# Binder mutations against V-type ATP synthase subunit F

The target is bacterial V-type ATP synthase subunit F.

Target sequence: MNTFDIAIVGPRDAVIGFKALGLRALDVTDSNKAVQALYDLKAETVKGEDGEERPKYAIIFIIESLARAIPENDYRKLAAAALPAIIALPGPSGTTGFGITRLGQIVEKAIGSNILKAT

Starting minibinder: QAREAVRRLIEERRELRRRAGIRIPREEVEEKVRAFRSFMELAIRVAEFVAKELGVTPEDVDAELLAQAFGGLLTEEEFEELLEEFRRRR

Structure prediction before any mutation:
């Protein structure tokens, strides 16, 4: 199998619609469990056509409220490789500018501590 | 309007990487592009679902997903090529 998979991490009410689209949905409400879920998903591999192991997931979506709570050090480790990509999505409350929200987190952290970290 | 927000996101991420001296190998960026293309149809469905929930166009979500996934690692041509691919497959 050469196709990648896609996962989403977040509270049940935020992720259940994506499960219907075929994404692997993980029901997570706690930031520590979210970090663990991301590490677990990142560690999943499959064998490619050449027999080499490769990441199972190309993208891991995470609901932005959980993404915002990820410790900077964990985010660096999770994002160090090109795959999987970690992308924040808005929750059921429907905040506008979900990418802008993530930028706001980065700017706030840069003012206080680190330029390159999310949360 | 949404494209302006995406351009600002891209520029801010490029500037942050530049100030920090972070450089992602071109080979890794190309691998990421290949992986992204392998699930383009599913990404399109995600974009349509999100657009419906937010009351925005799917095309705005396409650009946001690409901007978040690549963070300014793509040339302008590469970014637009992937956006056009979203449109073609939609």

All structures and binding outcomes here come from computational prediction, not measurement.

## 1. Leu54Gly

Leu54Gly against the starting design is a tie in predicted binding. Leu54, on the binder's second helix, rests against target Pro90. Glycine makes no lasting contact and the binder shifts, so the leucine appears dispensable here. The starting design remains the current lead.

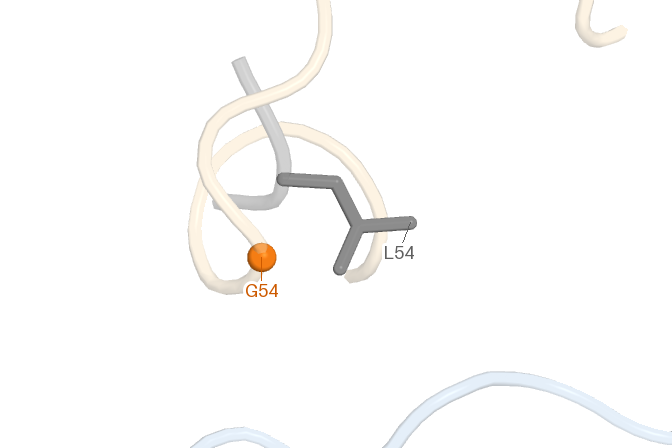
Leu54Gly, with the old binder overlaid on the new pose: old side chain gray, new residue orange, and no target residue (otherwise blue) near enough to draw. Dashes in these pictures mark polar contacts in a single prediction; the text follows the consensus of the predictions, so the two can differ.

## 2. Phe49Glu + Gln68Ala

The predicted outcome for Phe49Glu + Gln68Ala, compared with the current lead, is a loss. Binder Phe49 covers target Gly17, Phe18 and Leu21, while Gln68, on the third helix, meets target Ile87 and hydrogen-bonds to the Ala88 backbone. The mutant cannot be placed reliably. Charge on a nonpolar patch, removal of the hydrogen-bonding amide, or both could be responsible.

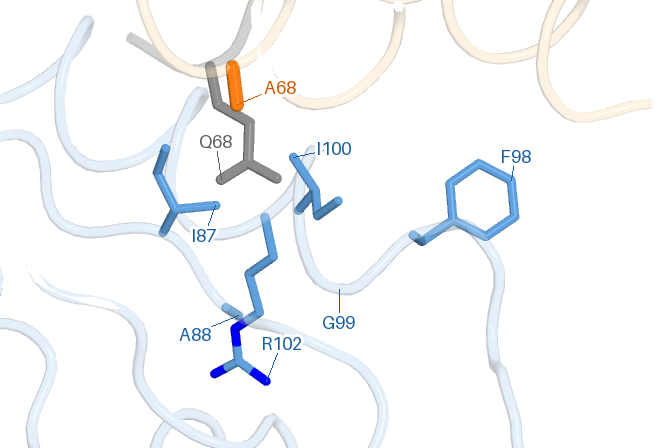
Gln68Ala beside target Ile87, Ala88, Phe98 and their neighbors.

## 3. Glu53Tyr + Leu65Ile

Glu53Tyr + Leu65Ile is classified as strongly affinity-enhancing in the prediction and becomes the current lead. Glu53, on the second helix, has no steady partner, whereas tyrosine lies against target Phe18, Pro90, Gly91 and Pro92 and hydrogen-bonds to the Pro90 backbone. On the third helix, Leu65 only grazes target Phe61, Ile87 and Leu89, while isoleucine settles against Phe61.

Binder Phe36 and Glu64 also gain contacts with target Ala85 and Leu103, respectively. Aromatic rings generally suit proline-rich surfaces, but neither mutation can take sole credit.

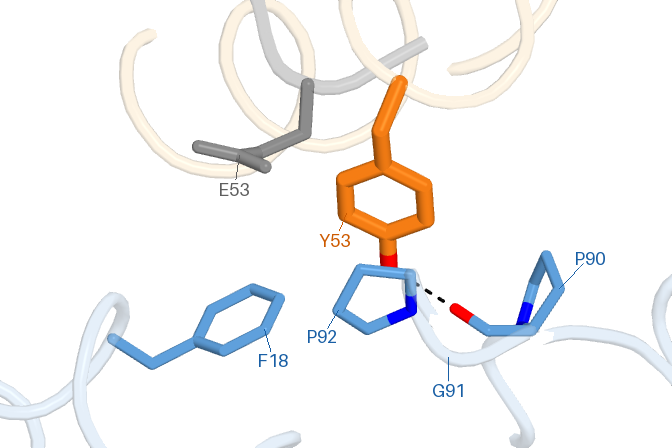
Glu53Tyr with target Phe18, Pro90, Gly91 and Pro92.

## 4. Ala43Leu

If Ala43Leu is introduced, binding is expected to improve. Alanine at this second-helix position makes no steady contact. Leucine reaches Ile6, Ile59 and Phe61 on the target's strands as the pose adjusts, probably filling hydrophobic space that a methyl group leaves open. The mutation is carried forward.

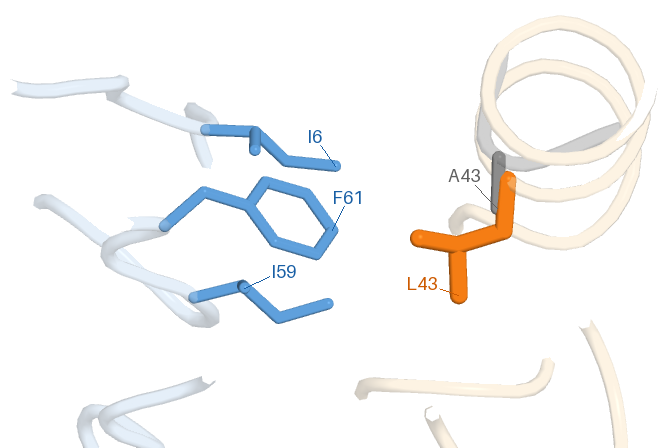
Ala43Leu with target Ile6, Ile59 and Phe61.

## 5. Ile24Leu + Leu54Pro

Ile24Leu + Leu54Pro is predicted to be highly unfavorable for binding. In the current lead, loop residue Ile24 touches target Ala82 and Leu54 touches target Pro90; the mutant has no dependable pose. Since glycine is tolerated at position 54, helix distortion by proline is a likelier cause than lost packing, although the loop mutation may contribute.

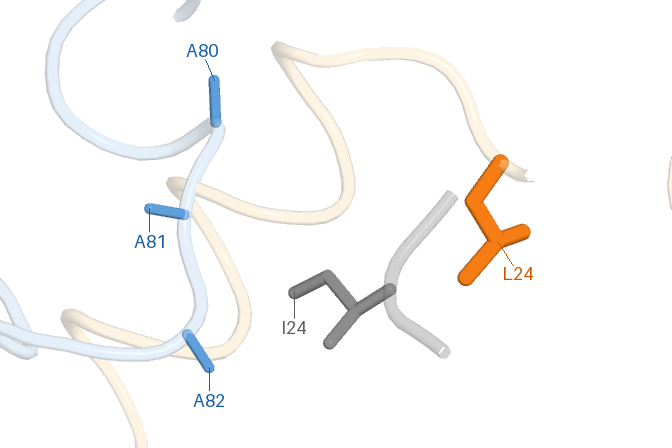
Ile24Leu, overlaid on the earlier pose, near target Ala80, Ala81 and Ala82.

## 6. Glu28Ile

Glu28Ile against the current lead is a draw in computed binding. Both side chains, early in the second helix, merely brush target Ala82. Added hydrophobicity seems to offer little without closer packing, and the mutation is not kept.

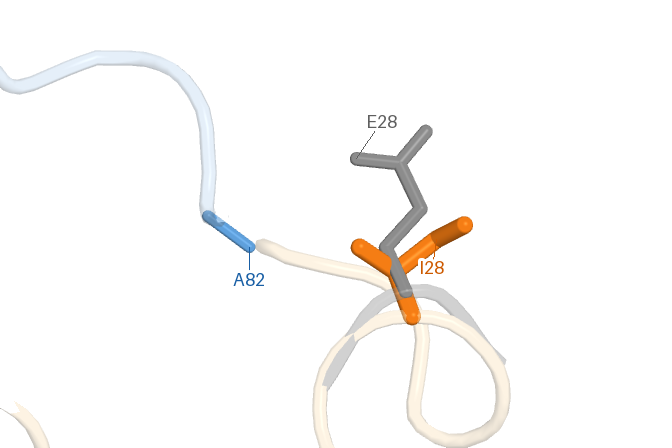
Glu28Ile beside target Ala82.

## 7. Val46Trp + Leu54Ile

The modelled outcome for Val46Trp + Leu54Ile, relative to the current lead, is a large loss. Val46, on the second helix, fits against target Phe18, Leu23 and Phe61. Tryptophan additionally reaches Leu21 and Leu89, but the binder moves and Ile54 holds no steady contact.

Binder Phe49 loses target Gly17, and Tyr53 loses both target Phe18 and its hydrogen bond to Pro90. The bulky indole may wedge the helix away, making its own contacts at its neighbors' expense.

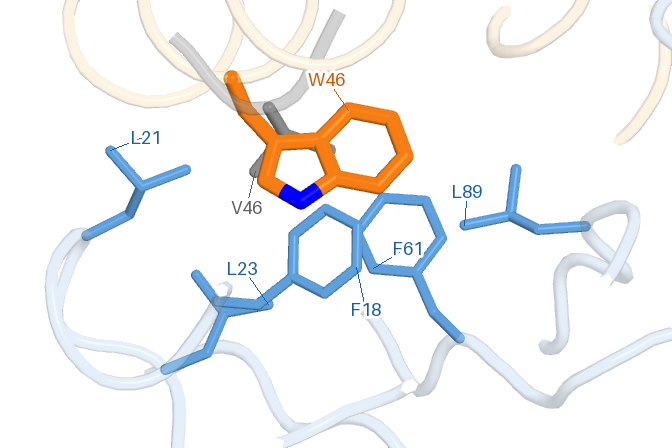
Val46Trp among target Phe18, Leu21, Leu23, Phe61 and Leu89.

## 8. Ala20Gly + Phe49Tyr

The prediction classes Ala20Gly + Phe49Tyr as strongly affinity-reducing. First-helix Ala20 contacts target Arg76 in the current lead, and Phe49 covers target Gly17, Phe18 and Leu21. No convincing complex emerges for the mutant. Glycine may loosen the helix, or the tyrosine hydroxyl may be costly to bury.

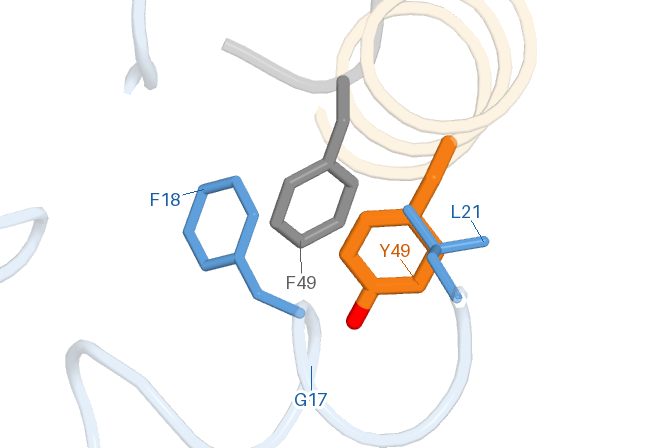
Phe49Tyr with target Gly17, Phe18 and Leu21.

## 9. Leu42Ala + Tyr53Arg

If Leu42Ala + Tyr53Arg is introduced, binding is predicted to weaken sharply. Second-helix Leu42 lies against target Ile6 and Leu23, and Tyr53 against target Phe18 and the Pro90 loop. The mutant's placement is uncertain. Trimming one hydrophobic side chain and bringing charge toward a nonpolar surface are both plausible penalties.

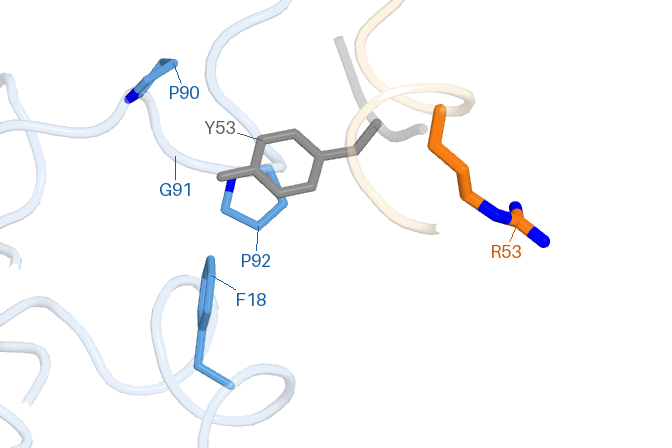
Tyr53Arg, overlaid on the earlier pose, with target Phe18, Pro90, Gly91 and Pro92.

## 10. Ile22Tyr + Phe39Leu

Ile22Tyr + Phe39Leu is favorable for predicted binding and becomes the current lead. Position 22, on the first helix, gives up its contact with target Ala80. On the second helix, Leu39 keeps target Phe4 and Ile6 but no longer touches Asp5. The pose shifts, and the smaller leucine may seat more comfortably, but the contacts alone do not explain the gain.

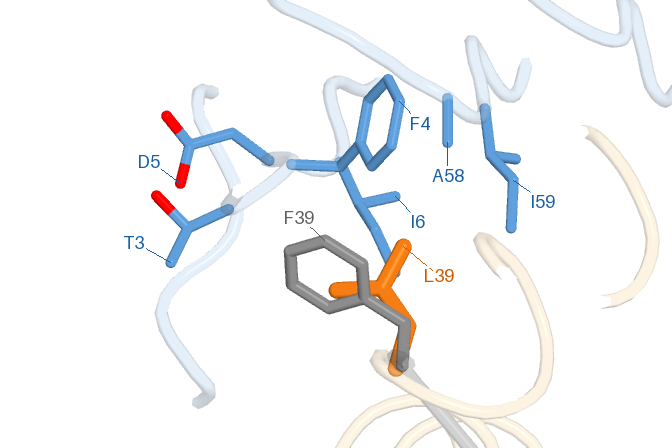
Phe39Leu near target Phe4, Asp5, Ile6 and Ile59.

## 11. Arg13His

Arg13His against the current lead gives neither a predicted advantage. Neither side chain at this first-helix position steadily engages the target. In the shifted pose, binder Lys32, Phe36 and Leu42 pick up target Ala85, Ile87 and Leu21, respectively, without evident benefit. Arginine stays.

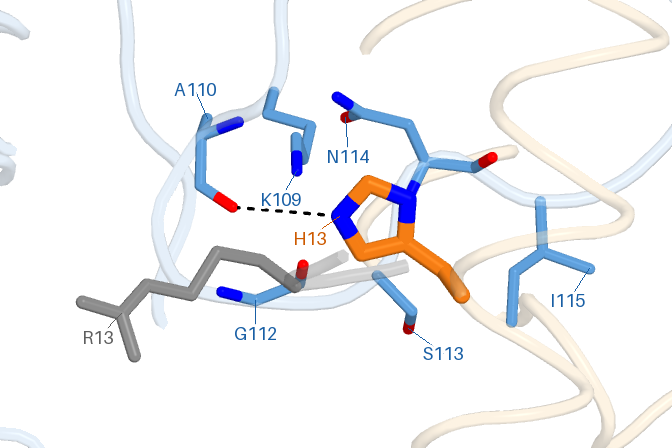
Arg13His, with the old binder overlaid on the new pose, near target Lys109, Ala110 and Gly112 through Ile115.

## 12. Phe49Met + Ala63Thr

The computed outcome for Phe49Met + Ala63Thr, compared with the current lead, is a wash. Methionine retains target Gly17, Phe18 and Leu21, suggesting that a flexible nonpolar chain can replace the ring. Position 63, on the third helix, has no steady partner either way. As the binder shifts, its Phe36 gains target Ile87, and its Leu42 and Arg45 gain target Leu21. Neither mutation is kept.

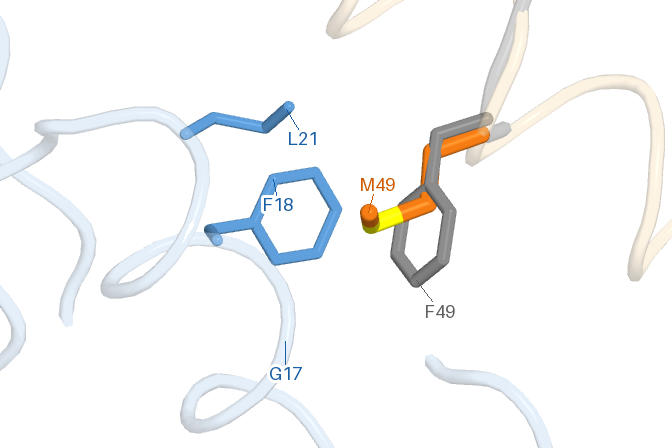
Phe49Met with target Gly17, Phe18 and Leu21.

## 13. Arg45Gln + Asp60Leu

Arg45Gln + Asp60Leu is classified as affinity-neutral in the model. Second-helix position 45 only skims target Leu21 with either residue, and third-helix position 60 makes no lasting contact, which may explain the tolerance. The pose shifts and binder Phe36 gains target Ile87, but the current lead stands.

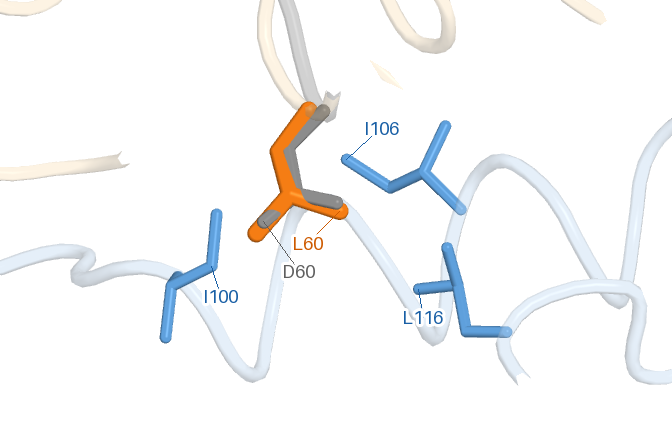
Asp60Leu with target Ile100, Ile106 and Leu116.

## 14. Ile10Glu

If Ile10Glu is introduced, binding is expected to weaken greatly. Ile10, on the first helix, has no steady target contact, and glutamate only grazes target Lys109. Yet the pose changes, and distant binder Tyr53 loses target Phe18 and its hydrogen bond to Pro90. One possibility is that the charge disturbs the binder's own helix packing.

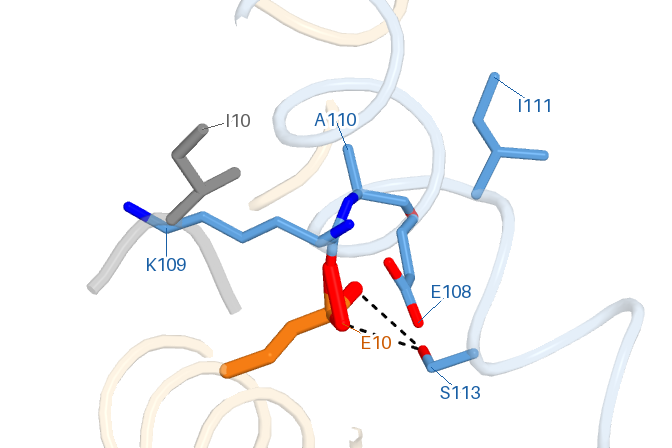
Ile10Glu, with the old binder overlaid on the new pose, near target Glu108 through Ile111 and Ser113.

## 15. Leu16Pro + Leu39Ile

Leu16Pro + Leu39Ile is neutral for predicted binding and is not carried forward. Ile39 keeps target Phe4 and Ile6 and adds Ile59 in a shifted pose, so either branched side chain seems to fit. First-helix position 16 has no steady contact before or after. Any cost of proline there appears small or is offset.

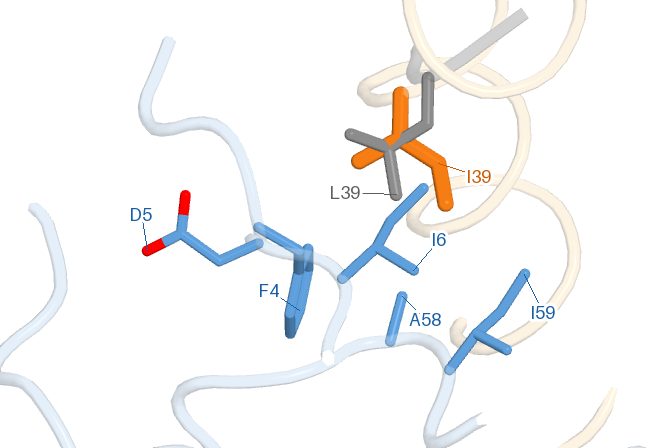
Leu39Ile with target Phe4, Asp5, Ile6, Ala58 and Ile59.

## 16. Leu39Phe + Ala63Glu

Leu39Phe + Ala63Glu against the current lead leaves a large predicted advantage to the lead. Leu39 contacts target Phe4 and Ile6, Ala63 has no steady partner, and the mutant finds no reliable pose. The result fits a preference for leucine at position 39, but earlier leads accommodate phenylalanine, so the new glutamate or the presence of binder Tyr22 may matter too.

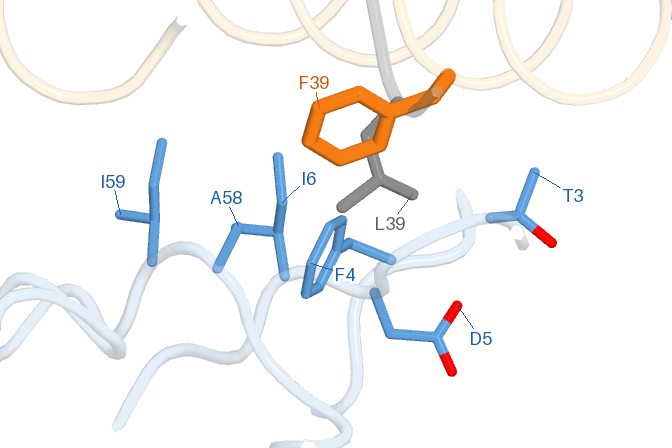
Leu39Phe near target Phe4, Asp5, Ile6 and Ile59.

## 17. Tyr53Asn

The predicted outcome for Tyr53Asn, relative to the current lead, is a wash, and tyrosine stays. Asparagine gives up the packing against target Phe18, Pro90, Gly91 and Pro92, along with the backbone hydrogen bond. The binder resettles, bringing its Val50 onto target Leu89 and its Ile65 onto target Ile87, perhaps in compensation. Despite its extensive contacts, the tyrosine appears replaceable.

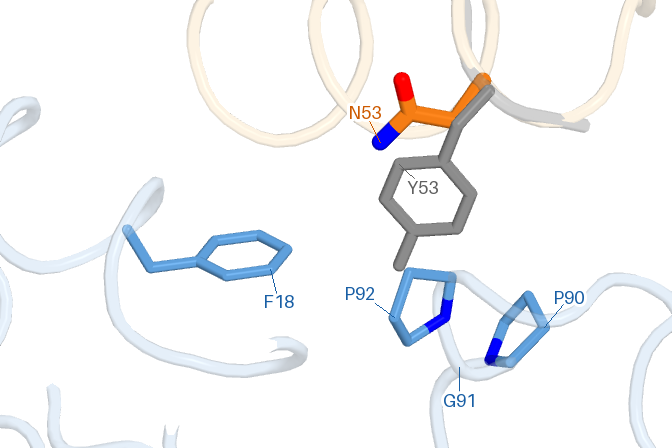
Tyr53Asn with target Phe18, Pro90, Gly91 and Pro92.

## The final design and what the target wants

The best design is mutant 10, which carries Ile22Tyr + Phe39Leu + Ala43Leu + Glu53Tyr + Leu65Ile. Its interface is confidently modelled, and its predicted binding is far better than that of the start.

Final sequence: QAREAVRRLIEERRELRRRAGYRIPREEVEEKVRAFRSLMELLIRVAEFVAKYLGVTPEDVDAEILAQAFGGLLTEEEFEELLEEFRRRR

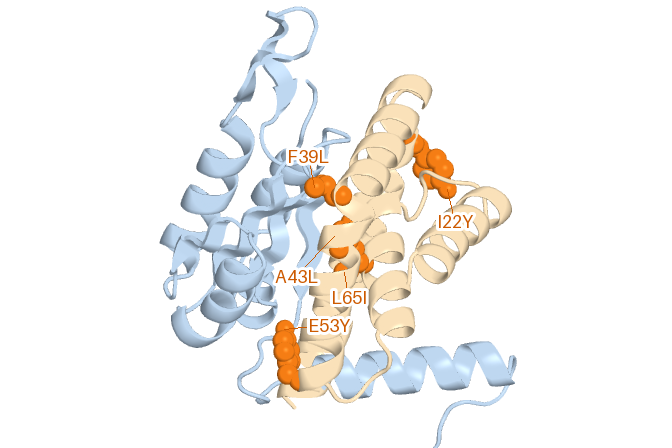
The final complex, with the target pale blue, the binder pale orange and side chains that differ from the start as orange spheres.

The predictions favor a continuous nonpolar face on the binder's second helix. Phe36, Leu39, Leu42 and Leu43 cover the target surface around Phe4, Ile6, Ile59 and Phe61, while Val46, Phe49 and Val50 gather around target Phe18. Binder Ile65 adds packing on target Phe61, and Lys32 and Gln68 hydrogen-bond to the target backbone at Ala82 and Ala88.

Medium aliphatic side chains appear to suit the center: most clearly leucine at 43, and more tentatively leucine or isoleucine at 39, leucine at 42 and valine at 46. Position 49 accepts phenylalanine or methionine. Position 53 accepts tyrosine or asparagine, so avoiding charge there may matter more than having a ring.

The predictions disfavor glutamate at position 10, even though the isoleucine it replaces makes no steady target contact. On the less certain evidence of paired mutations, they also argue against tryptophan at 46, glutamate or tyrosine at 49, arginine at 53, proline at 54, and trimming Leu42 or Gln68 to alanine.